Student: The target is a bacterial AraC-type arabinose-binding/dimerisation domain-containing protein: MAKFEEVKNGVIFPVGEKNEAYAHFFIGQSYLKNLVADPKIDVGVGNVTFEPGCRNNWHIHHDGFQLLLVTGGEGWYQEEGKAAQFLTGGNVIIIHDGVKHWHGAAKNSWFEHLAITAGIPEWLEPVSDELYNQLQK

The starting nanobody, numbered sequentially, is: QVQLQESGGGLVQAGGSLRLSCAASERGLGILIWGWYRQAPGKEREFVATILLNGRIEYADSVKGRFTISRDNAKNTVYLQMNSLKPEDTAVYYCAAIIEGKGGEVTYWGQGTQVTVSS

This is the structural model for those sequences.
Amino acid sequence: MAKFEEVKNGVIFPVGEKNEAYAHFFIGQSYLKNLVADPKIDVGVGNVTFEPGCRNNWHIHHDGFQLLLVTGGEGWYQEEGKAAQFLTGGNVIIIHDGVKHWHGAAKNSWFEHLAITAGIPEWLEPVSDELYNQLQK
Amino acid sequence: QVQLQESGGGLVQAGGSLRLSCAASERGLGILIWGWYRQAPGKEREFVATILLNGRIEYADSVKGRFTISRDNAKNTVYLQMNSLKPEDTAVYYCAAIIEGKGGEVTYWGQGTQVTVSS
């Protein structure tokens, strides 16, 4: 992947630190910068950056939602039972309460998005190499 | 600000056991995820074990079958029972808590406790 330097310093927002606390809910390396973590504001806002091939596990947001605002790179989003969607900068994904989903970088690209999140996360199984490697763009 | 305090570290012979504890400074917290992580000299901090609010538990492959994580929600405390310890388990062990707040999830880290396993 020849695009790390294009995303390394962040497209618009800082990349932040290695996502150590959540690392075991991901395959591969991701980075997190908390942009809004103010107890007076009802949502959290973070900038999430994925190395090529990195993706989170299947998960659900209960009593809430998550918005993905893609700022750069190439990635995938998939809901349980649906075909995966290919994502690039400018794409917006609305993840409703109770929807089982995953997202992450494409095989050969960095991927970066803002996440606006509310609710309680339920982390589930990893996204298998079999499923991931079958994705076509 | 939530503060986490680890205890129970120390020096132990290979094959021995230790029990680590980590307590949060405030009660009534909505702790979604407790985790244990460790950092050996010259290495990056690595995942050891987590226990989620829904009871799901994950372990690093290197500790499966030897380490057991548990939590006591009433005491805002997480534990790590470490059995069959090996010299490779020598590290500073950190607890972390991910807490649901109004502004989203916030991660708090403990100060760390040294575990040294002698051969």

Tutor: Every structure and outcome here comes from a model that predicts and rates the interface, not from measurement.

Student: The binder's T50, in CDR2, hydrogen-bonds to and rests against target H24. What does T50H do?

Tutor: The mutant is predicted to bind far worse, with no reliable pose. Histidine is probably too bulky beside H24.

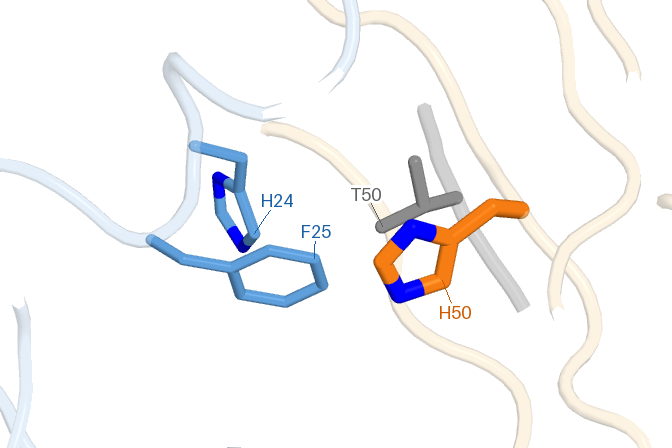
T50H with target H24 and F25; the old side chain is gray, the new one orange and target residues blue. Here and below, any dashes link polar atoms that lie close in one sampled model; the text follows the consensus of the predictions, so the two can differ.

Student: Binder L52 contacts target F25, while G103 in CDR3 makes backbone hydrogen bonds with target D38 and I41. What about L52T with G103D?

Tutor: Predicted affinity is much lower, and the binder's placement is uncertain. Threonine may cover F25 poorly, or aspartate may crowd the backbone pairing.

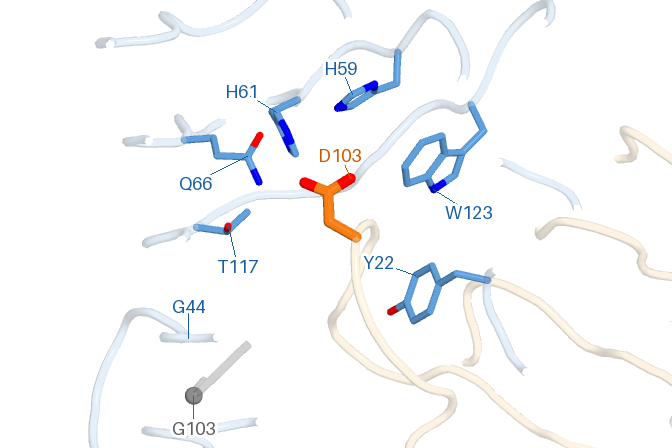
G103D, laid onto the parent's pose, with target residues including Y22, G44 and T117.

Student: And G30L with E58D? G30 in CDR1 has no steady contact, and E58 grazes target H24.

Tutor: This mutant outperforms the start in silico and becomes the parent sequence. L30 meets target I120, while D58 skims H24 and F25. Binder R56 gains a hydrogen bond to target L124's backbone, and binder T107 reaches A21. Added hydrophobic contact may help, though neither mutation is isolated.

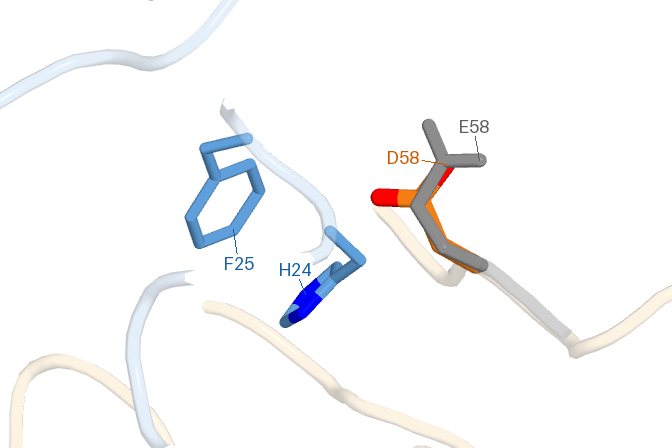
E58D with target H24 and F25.

Student: Binder I98 sits against target Y22. How does I98A fare?

Tutor: It is expected to be a much weaker binder, and no dependable pose emerges. Alanine probably leaves a gap beside the aromatic ring.

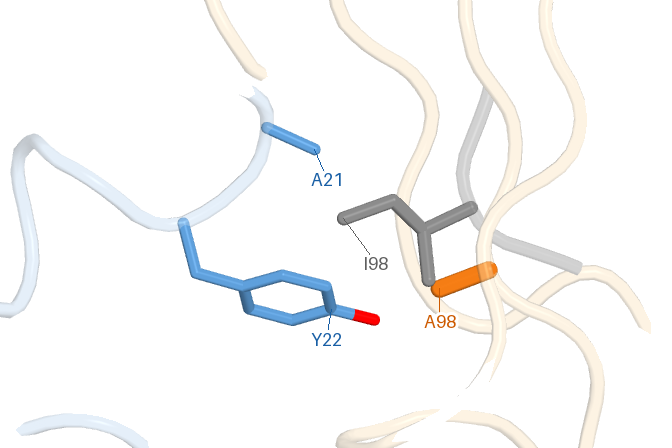
I98A with target A21 and Y22.

Student: What about I98L, at that same contact?

Tutor: It underperforms the parent sequence in silico. L98 still meets Y22, and CDR3 gains contacts with target A37, I41 and D42. However, binder L32, L52 and R56 lose their contacts with P121, F25 and L124, respectively. Isoleucine's branching may seat the whole binder better.

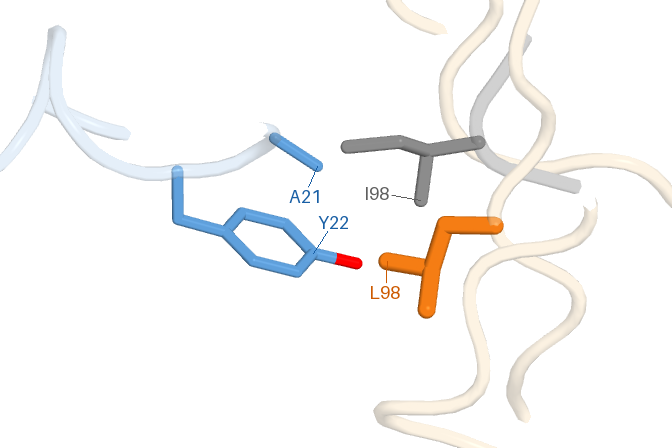
I98L with target A21 and Y22.

Student: Binder L52 lies against target F25, and E100 brushes target G119. What happens with L52Y and E100D?

Tutor: Predicted affinity is lower. Y52 touches both F25 and target W123, D100 has no steady partner, and binder G103 gains a backbone bond with G44. These contacts don't explain the decline.

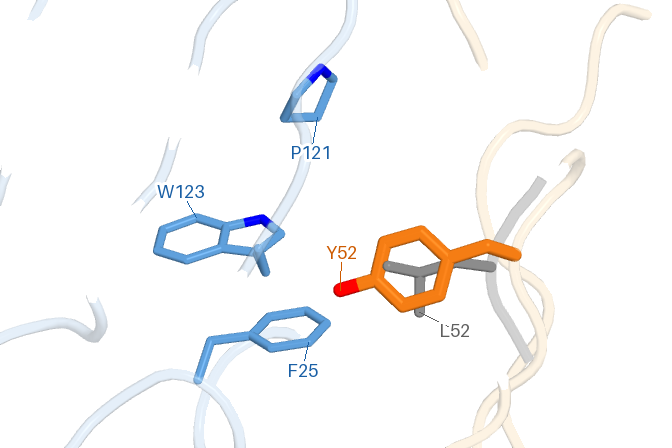
L52Y with target F25, P121 and W123.

Student: And L52V with K102N, changing the residues that touch target F25 and P39?

Tutor: The pair is predicted to bind far worse and cannot be placed reliably. Valine may fall short of F25, but losing lysine's contact could also matter.

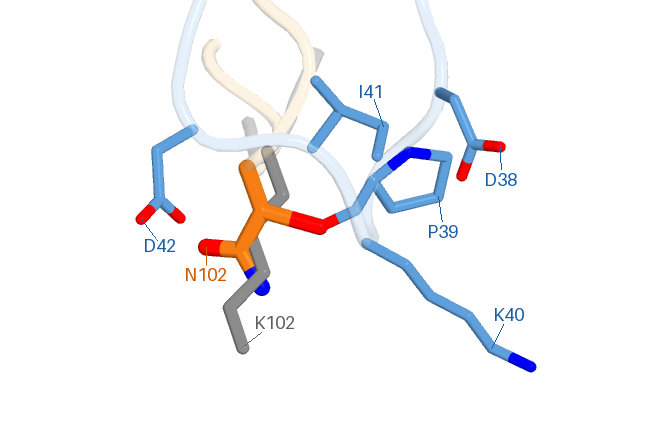
K102N with target residues D38 through D42.

Student: What about K102G with G104A? Binder K102 leans on P39, while G104 only skims target V43 and G44.

Tutor: This is expected to be a stronger binder, and both mutations are kept. G102 forms backbone hydrogen bonds with V43 and G44, and A104 nestles against target A37, though binder G103 loses its bond to I41. Glycine's flexibility and alanine's methyl group may together improve the loop's fit.

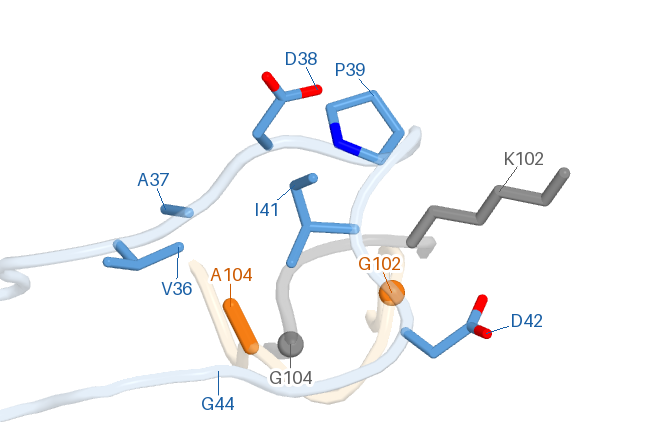
K102G and G104A with target residues including A37, P39 and G44.

Student: Binder T50 bonds to target H24, and E100 now has no steady contact. What do T50S and E100T do?

Tutor: Predicted affinity is higher, making this the parent sequence. S50 retains both the bond and the packing with H24, T100 remains unengaged, and binder G102 adds a backbone bond with D42. Serine seems sufficient beside H24, but either mutation could be responsible.

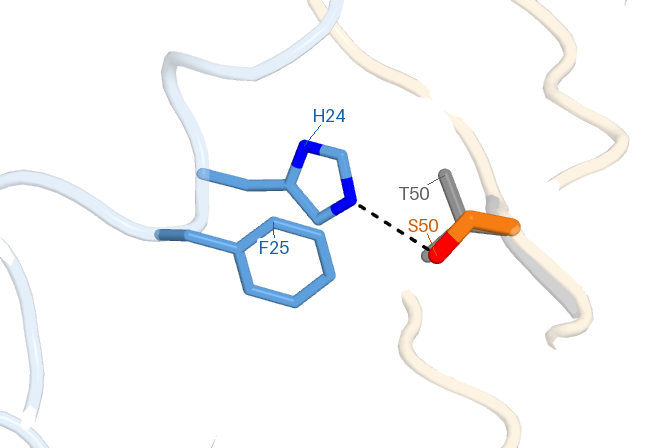
T50S with target H24 and F25.

Student: How about S50I with G103V? S50 holds target H24, and G103's backbone now pairs with target G44.

Tutor: The mutant underperforms by a wide margin in silico. I50 touches H24 and F25 without the hydrogen bond, and V103 trades its backbone bond for contact with target D42. Binder G102 also loses its bonds to D42 and V43. Both sites probably suit small residues that permit hydrogen bonding.

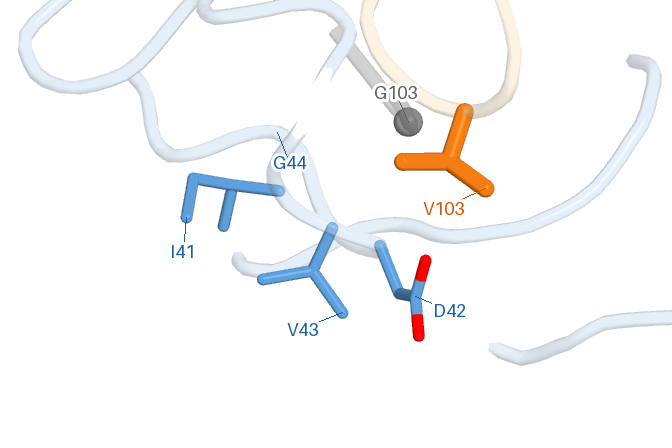
G103V with target residues I41 through G44.

Student: L32 in CDR1 rests on target I120 and P121. What does L32R do?

Tutor: It is predicted to bind much worse. R32 keeps I120 but loses P121, and binder R56 loses its bond to L124. A charged group likely suits this nonpolar patch poorly.

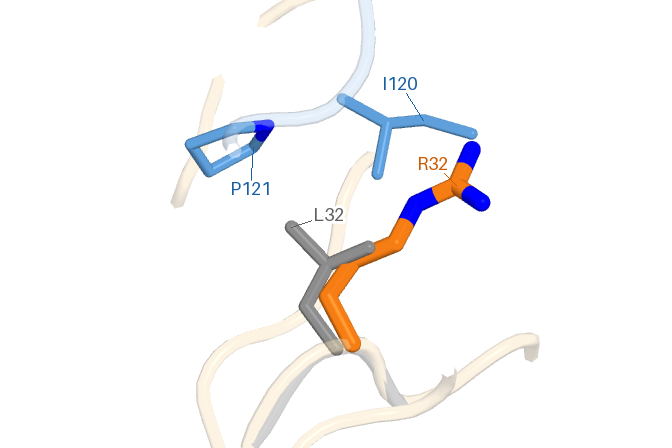
L32R with target I120 and P121.

Student: Binder T100 has no lasting target contact. What about T100K?

Tutor: It outperforms the parent sequence in silico and is carried forward. K100 hydrogen-bonds to target G119's backbone, and binder G103 regains its bond with I41. Binder L32, R56 and G102 lose contacts with P121, L124 and D42, respectively. Lysine's length probably lets it reach a carbonyl that threonine cannot.

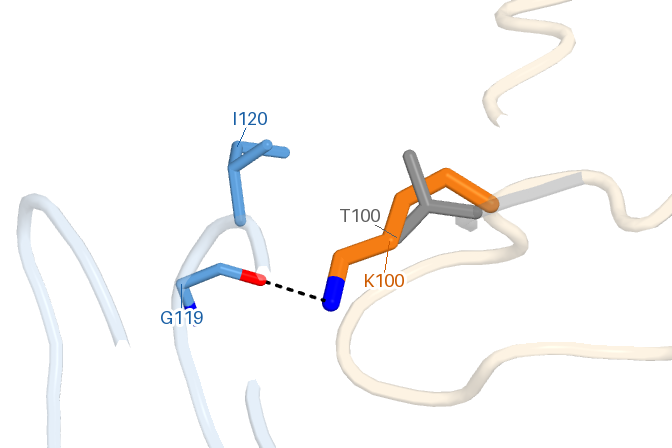
T100K with target G119 and I120.

Student: Binder G102 now only brushes target D38, P39 and I41. And G102A?

Tutor: The mutant is expected to be a weaker binder. A102 meets P39, but neighboring G103 loses its backbone bond with target G44. Glycine may allow a loop shape that side chains disfavor.

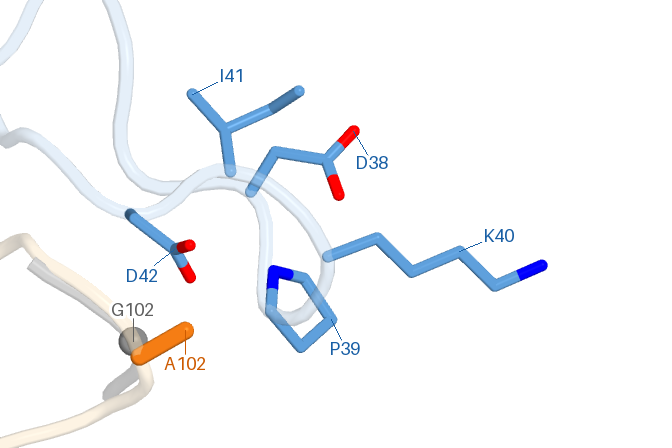
G102A with target residues D38 through D42.

Student: Binder R56 now bonds to target W123's backbone, and T107 touches target A21. What happens with R56W and T107L?

Tutor: Predicted affinity is far lower. L107 still touches A21, but W56 finds no steady partner. Binder S50 loses target H24, which binder D58 takes up instead. Losing arginine's bond may shift CDR2, though T107L could contribute.

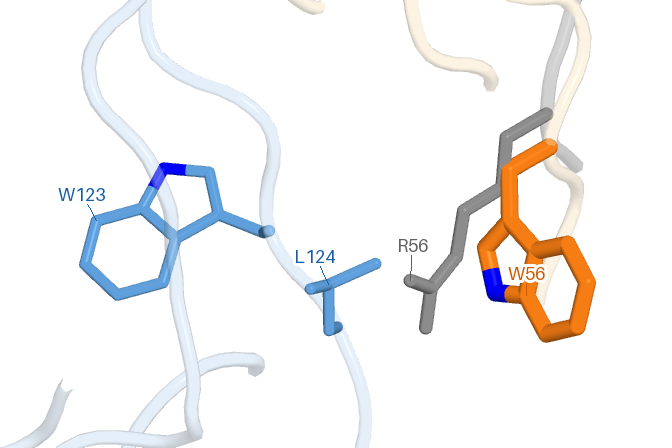
R56W with target W123 and L124.

Student: What about L32D with N54D? L32 contacts target I120, and N54 grazes target E122.

Tutor: This mutant underperforms heavily in silico, with no trustworthy pose. D32 would put charge against a hydrophobic residue, and D54 may repel E122.

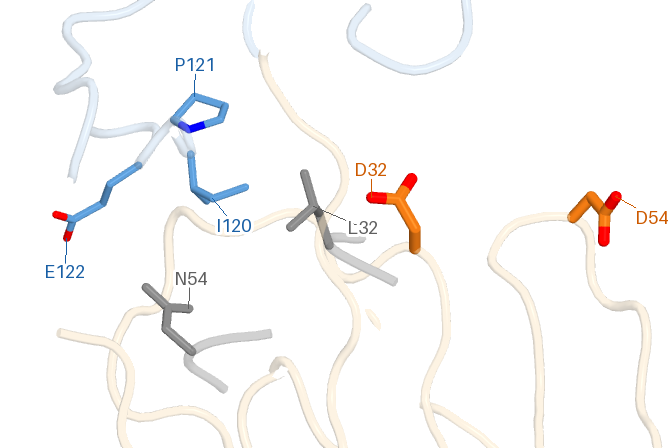
L32D and N54D with target I120, P121 and E122.

Student: Which design comes out best overall?

Tutor: The one carrying G30L, T50S, E58D, E100K, K102G and G104A. It has a confidently modelled interface and is predicted to bind far better than the start: QVQLQESGGGLVQAGGSLRLSCAASERGLLILIWGWYRQAPGKEREFVASILLNGRIDYADSVKGRFTISRDNAKNTVYLQMNSLKPEDTAVYYCAAIIKGGGAEVTYWGQGTQVTVSS

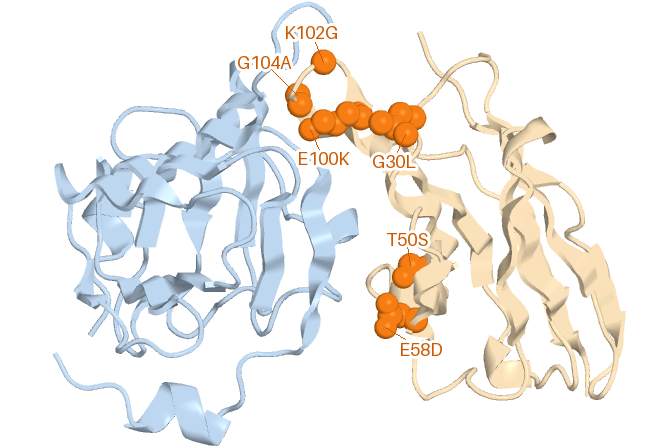
The final complex, with the target pale blue, the binder pale orange and side chains that differ from the start as orange spheres.

Student: So what does this target want from a binder?

Tutor: The predictions favor hydrophobic side chains on its nonpolar patches: binder I98 on target A21 and Y22, L32 on I120, and I33 and L52 on F25. They favor a small hydroxyl residue at binder position 50 for H24, and long hydrogen-bond donors, R56 and K100, for the target backbone at W123 and G119. In CDR3, they favor glycines at 102 and 103, with G103 pairing with target I41 and G44, and alanine at 104 against A37.

Binder E105 bonds to Y22, and framework residues Y37, E44, R45, F47 and W109 cover target K18, E20, A21 and H24, although no mutant probes their importance.

The predictions argue against charge at binder position 32, bulk at 50, and shrinking or reshaping I98. Replacing L52, R56 or G103 also looks unfavorable, though that evidence comes only from paired mutations.